# Reading a minibinder interface with universal stress protein

The target is universal stress protein.

Target sequence: MQRILVAHDGSKASDKALRKALEIALSMNSSLTVLAVVPELYLTELSDADRQRITEVLKRETEDNMERIRKSLSGKPIEIKFLVREGDPAEKILETAHKMKVDLIVTGSHGKHGTKKFLIGSVSAKVVEYSKCPVLVVK

Starting binder: MSLLEQIQLAYEYFAADYGEELYRGKFKMKMRLVKNTPDLLKIIAYLEDEDGNTLMEYPITYN

Every structure here is computed, so each effect on binding is a prediction rather than a measurement.

## The first helix and the edges of the interface

Problem: A candidate swaps A to L at position 16, R to V at 24 and K to R at 30. Only K30 has a steady target partner, T44. Does this damage predicted binding?

Solution: It does, severely. No reliable pose emerges, and the swaps cannot be judged separately. The starting binder remains the reference, the best design so far.

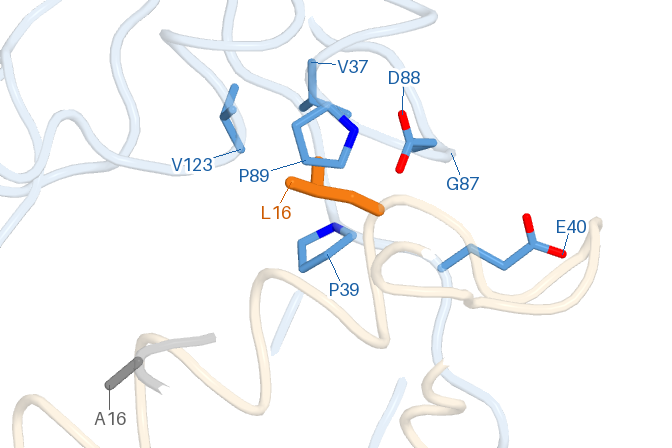
A to L at 16, overlaid on the reference pose, with the old side chain gray, the new one orange and target residues, including P39 and P89, blue. Here and below, any dashes link polar atoms that lie close in one sampled model; some don't hold up in repeat predictions, and the text doesn't count them.

Problem: The binder's helical L9 has no steady target contact. What is the predicted effect of L to M at position 9?

Solution: Neutral. M9 reaches target H113, but the contact apparently adds little, and the swap is dropped.

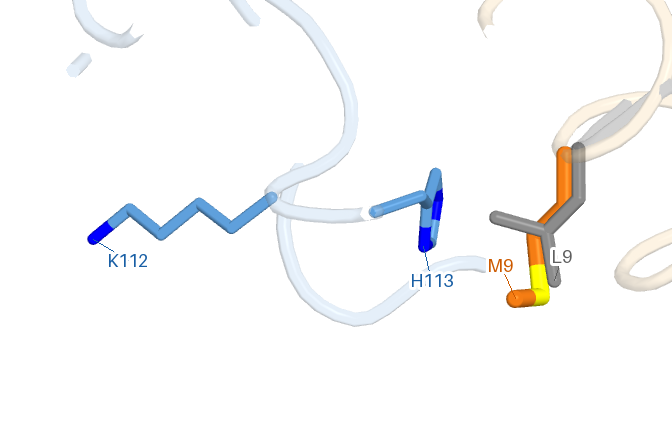
L to M at 9, with target K112 and H113.

Problem: L40, on the binder's second strand, grazes target R53. Does L to I at position 40 reduce predicted affinity?

Solution: No, it seems steady. I40 grazes R53 too, while binder Y11 and E12 meet target S122 and H110 without evident benefit. The reference stays.

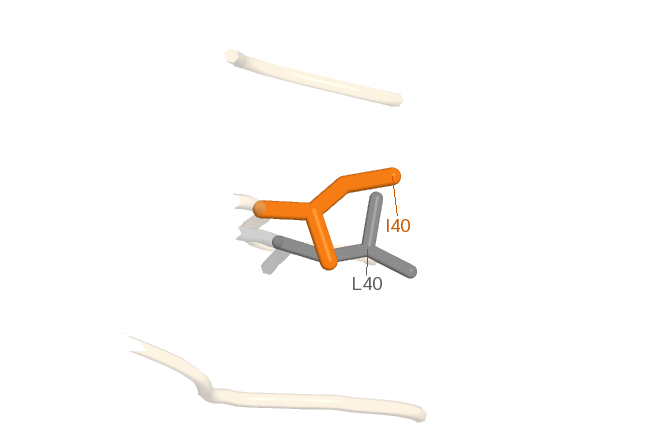
L to I at 40, with no target residue close enough to draw.

Problem: A candidate swaps I to V at position 7, R to V at 24 and L to I at 40. I7 rests against target L41, R24 has no steady partner, and L40 grazes target R53. Is predicted strength sacrificed?

Solution: Yes, heavily, and the candidate, lacking a dependable pose, is discarded. I40 is harmless alone, so suspicion falls on the valines. Both candidates with V24 fare badly, though neither isolates it.

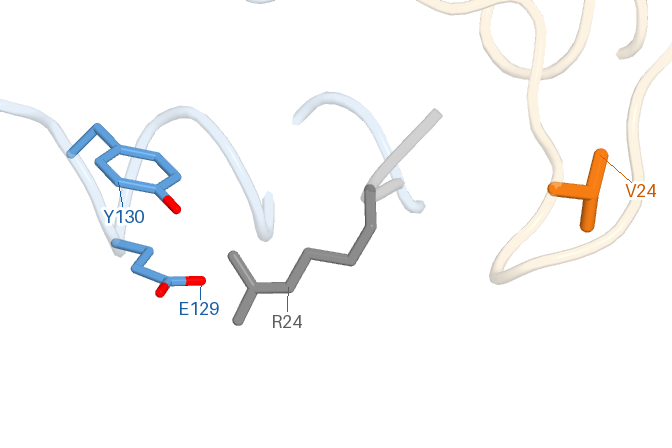
R to V at 24, overlaid on the reference pose, with target E129 and Y130.

Problem: Is L to Q at position 9, where leucine has no steady partner, worth making?

Solution: Not for binding; no change is expected, so L9 stays. Q9 also lacks a partner, and a new hydrogen bond from binder Y11 to target S122 brings no clear gain.

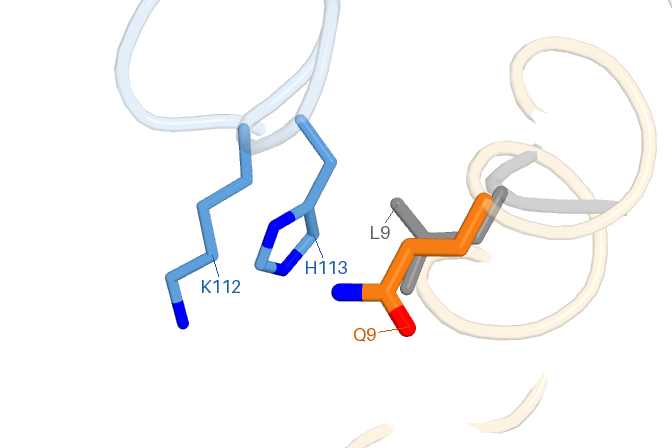
L to Q at 9, with target K112 and H113.

Problem: Y46, on the binder's second strand, hydrogen-bonds to target T44. Does Y to N at position 46 damage modeled binding?

Solution: It doesn't; predicted binding is stable. N46 loses the bond, which suggests it is dispensable. The reference is unchanged.

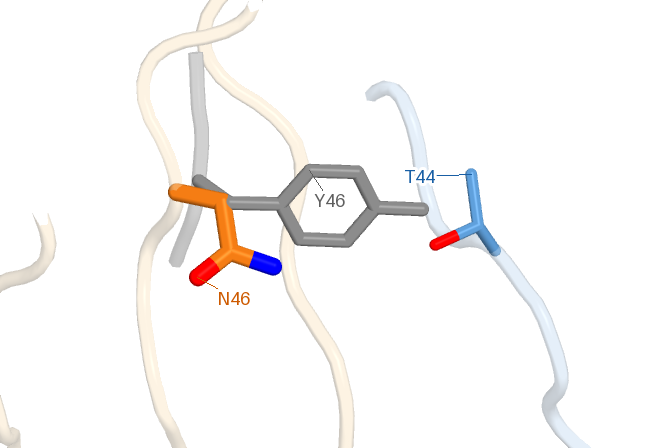
Y to N at 46, with target T44.

Problem: A candidate swaps Q to A at position 8, A to E at 16 and Y to N at 23, all in the helix. Q8 brushes target D9, A16 has no steady partner, and Y23 hydrogen-bonds to target E129. What is the predicted effect?

Solution: Neutral, and none is kept. A8 loses contact, E16 meets target T115, N23 meets target K126, and binder E12 hydrogen-bonds to target S122. Gains and losses may cancel.

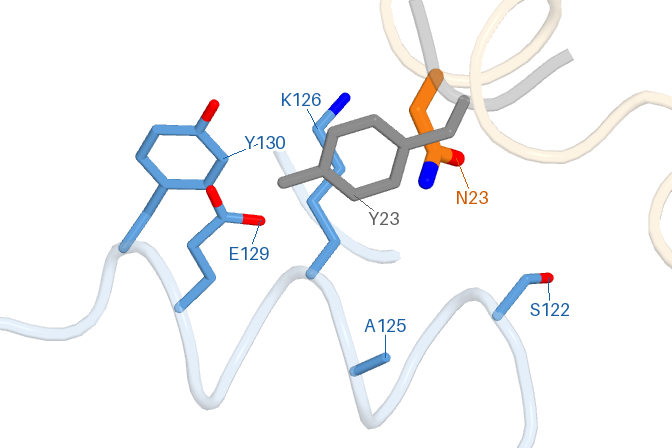
Y to N at 23, with target K126, E129 and Y130.

Problem: L to K at position 9 puts a charge where leucine makes no steady contact. Does predicted affinity fall?

Solution: No, it seems steady, and L9 remains. K9 finds no partner, though binder Y11 engages target S122. Position 9 tolerates nonpolar, polar and charged residues, probably because it is peripheral.

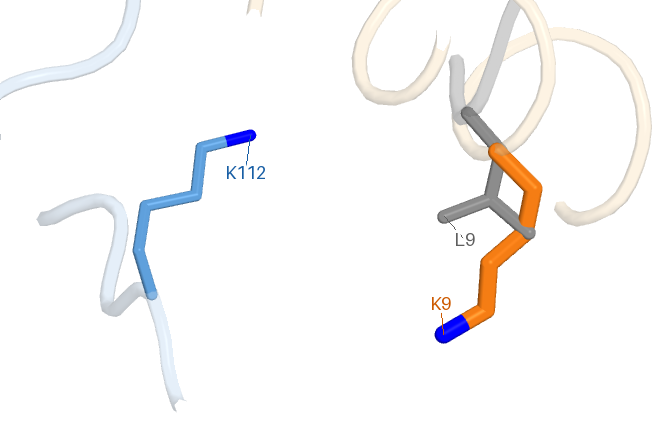
L to K at 9, with target K112.

Problem: V34, on the binder's first strand, makes no lasting target contact. Does V to I at position 34 sacrifice predicted strength?

Solution: No, modeled strength is preserved. I34 also stays clear, which likely explains the tie, although binder Q8 engages target D9. The reference stands.

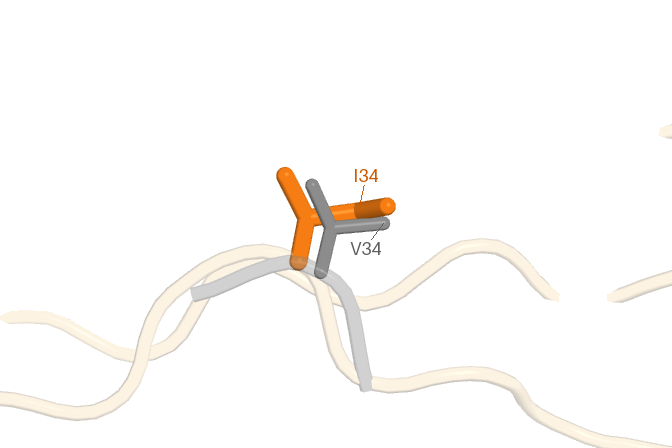
V to I at 34, with no target residue close enough to draw.

Problem: The binder's helical E12 has no steady partner in this pose. Is L worth having instead, as E to L at position 12?

Solution: Not for binding, which is predicted to hold level, so E12 stays. L12 only skims target H110 and G121, probably burying little surface, while binder Y11 meets target S122.

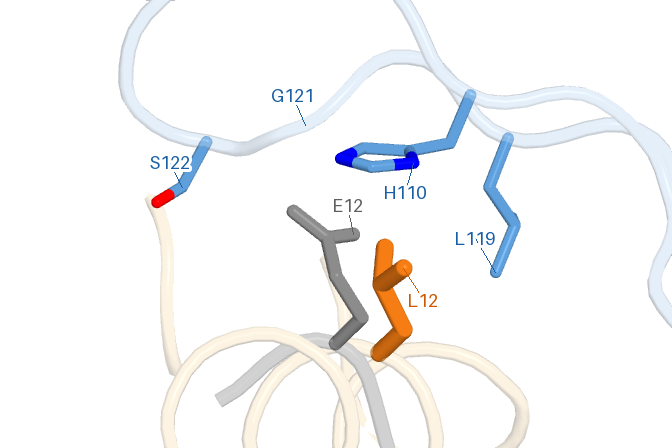
E to L at 12, with target H110, G121 and S122.

Problem: Does L to V at position 40, where leucine grazes target R53, damage predicted binding?

Solution: It doesn't; modeled binding is stable, and L40 stays. V40 loses that touch, while binder L41 meets target I54. As with isoleucine, the position seems to matter little.

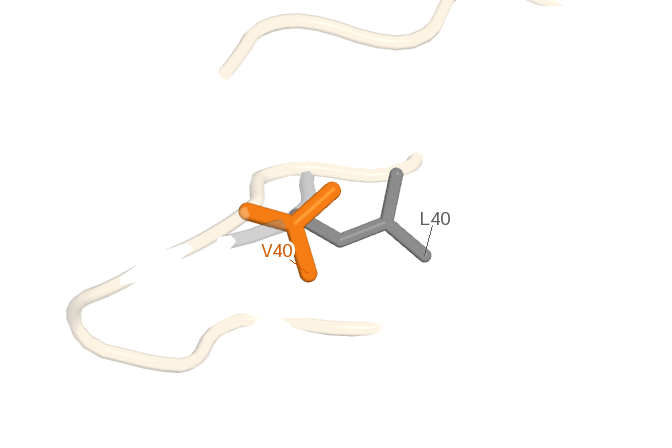
L to V at 40, with no target residue close enough to draw.

Problem: Binder A16 lacks a steady target contact. What is the predicted effect of A to T at position 16?

Solution: Neutral. T16 finds no partner either, so its hydroxyl presumably offers nothing. The swap is dropped.

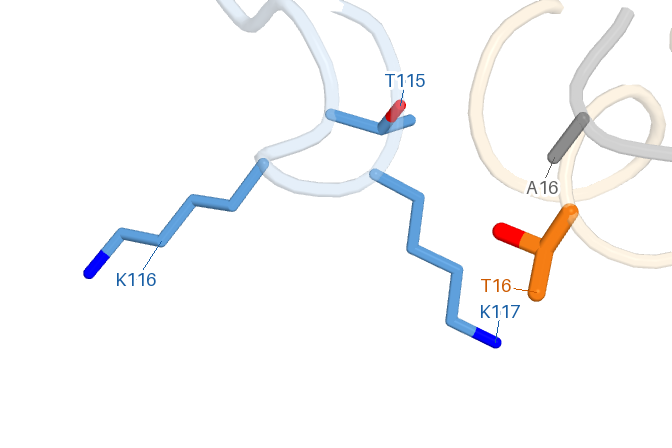
A to T at 16, with target T115, K116 and K117.

## The helix face against the target

Problem: L4, early in the binder's helix, lies against target P39 and L58, with a backbone hydrogen bond to E61. Does L to F at position 4 reduce predicted affinity?

Solution: No, predicted affinity rises greatly, and this becomes the reference. F4 keeps the bond and meets target D9. The pose shifts, bringing binder I7 against target P39, while binder Q8 contacts target D9 and hydrogen-bonds to the backbone of V37. The larger, flat ring probably seats the helix better.

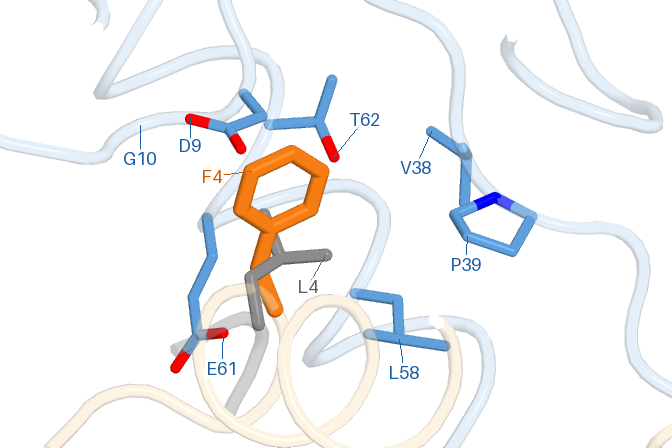
L to F at 4, with target D9, P39, L58 and E61.

Problem: A candidate swaps E to D at positions 12 and 20, and Y to N at 23. E12 now hydrogen-bonds to target S122 and V123. E20 forms a salt bridge with target K126 and a hydrogen bond with Y130. Y23 lies across a target patch including A90, L94 and Y130. Is predicted strength sacrificed?

Solution: Yes, modeled strength falls, and the reference stays. All three positions lose their steady contacts, and the pose shifts. The shorter side chains probably cannot reach, but no single swap can be blamed.

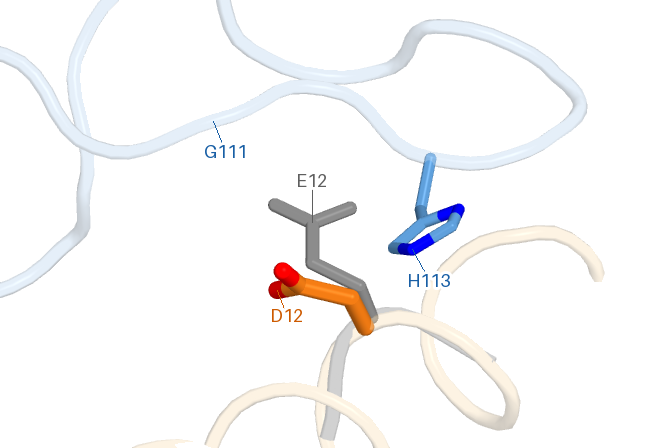
E to D at 12, with the old binder overlaid on the new pose, beside target G111 and H113.

## The strands and their packing partners

Problem: M31, on the binder's first strand, nestles against target L41 and L43. Is M to Y at position 31 worth making?

Solution: Probably not; binding is predicted to fall sharply, and the swap is rejected. Y31 touches both leucines and adds backbone hydrogen bonds with target Y42 and T44. However, the pose shifts: binder I7 leaves target P39, and binder Q8 loses its bond to target V37. The bulky ring may unseat the helix.

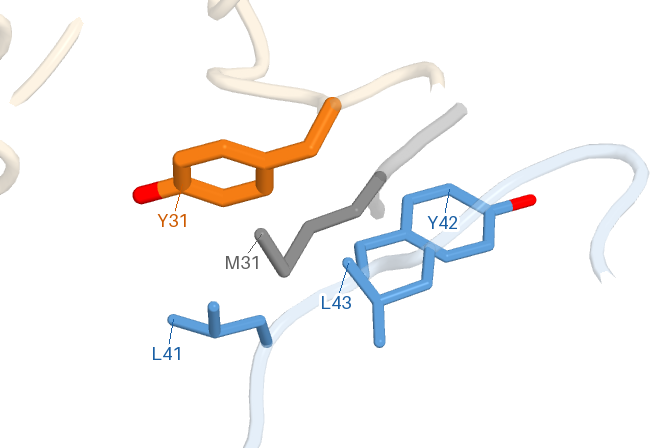
M to Y at 31, with target L41, Y42 and L43.

Problem: Does M to L at position 31, where methionine touches those same target leucines, damage predicted binding?

Solution: It doesn't; modeled binding improves, and this becomes the reference. L31 keeps both contacts and adds target I54, which binder L33 now also reaches. A compact, branched side chain seems to fit this hydrophobic patch better than methionine or tyrosine.

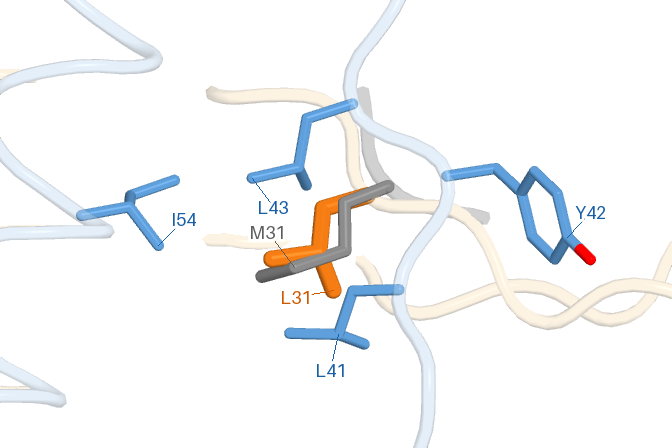
M to L at 31, with target L41, L43 and I54.

Problem: A candidate swaps I to L at position 7, R to Y at 32 and L to V at 33. I7 touches target P39 and L41, R32 brushes target L46, and L33 touches target L46, D50 and I54. What is the predicted effect?

Solution: Positive, and all three enter the reference. L7 contacts target L41 and L58, Y32 has no steady partner, and V33 keeps target L46 and D50. Binder F4 gains target V37 and T62, though binder L31 loses target L43. Better overall packing may explain the gain, which cannot be assigned to one swap.

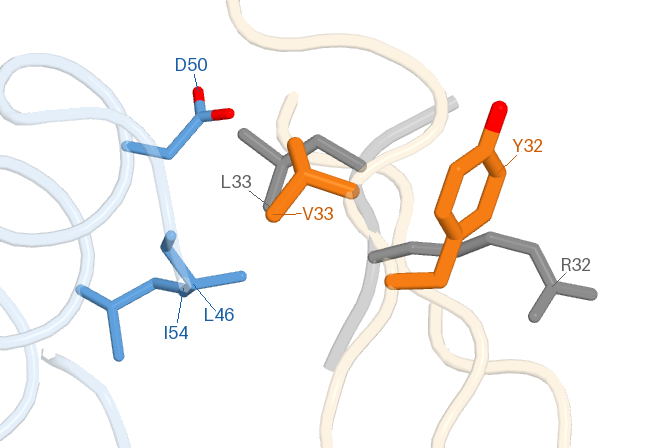
L to V at 33 and R to Y at 32, with target L46, D50 and I54.

Problem: Y62, on the binder's third strand, leans on target V57 and hydrogen-bonds to R60 and E61. Does Y to S at position 62 reduce predicted affinity?

Solution: Yes, it seems to decrease, so Y62 stays. S62 only skims target V57 and E61. Serine retains a hydroxyl but probably lacks the reach and packing surface the ring supplies.

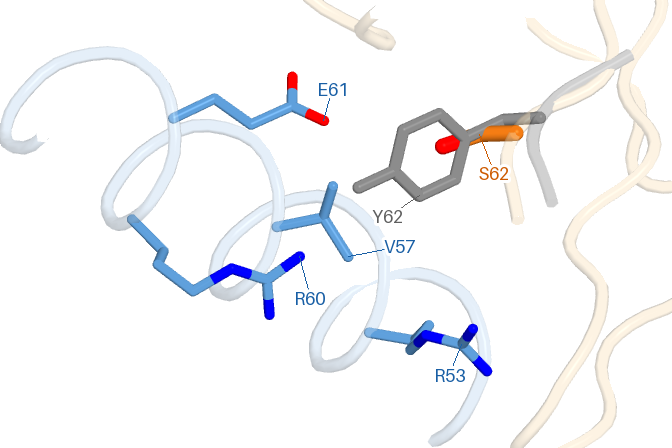
Y to S at 62, with target V57, R60 and E61.

## The whole interface

The best design carries F4, L7, L31, Y32 and V33, and is predicted to bind far better than the start, in a confidently modeled pose.

Final binder: MSLFEQLQLAYEYFAADYGEELYRGKFKMKLYVVKNTPDLLKIIAYLEDEDGNTLMEYPITYN

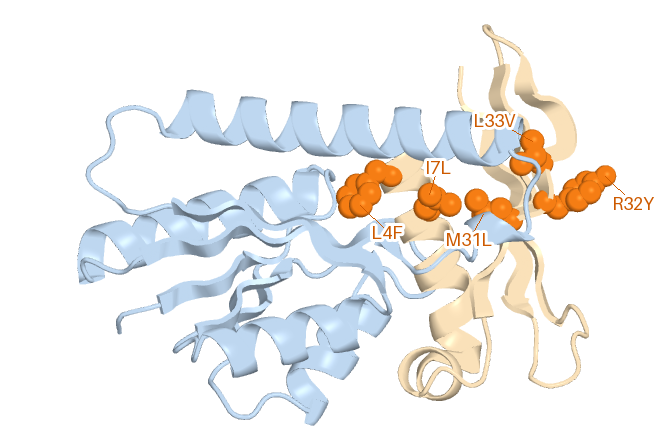
The final complex, with the target pale blue, the binder pale orange and side chains that differ from the start as orange spheres.

On the binder's helix, the predictions favor an aromatic ring at position 4, against target V37, V38 and L58, and an aliphatic residue at 7, against target L41 and L58. They also favor keeping E12, E20 and Y23 as a group, long enough to reach target S122, K126 and Y130.

On the binder's strands, they favor leucine at 31, against target L41 and I54, and tyrosine at 62 for both packing and hydrogen bonding. Y32 and V33 are supported only together with L7. Single swaps at 9, 34, 40 and 46 make little difference in the starting binder.

The predictions argue against tyrosine at 31, serine at 62, shortening 12, 20 and 23 together, and, less certainly, valine at 24.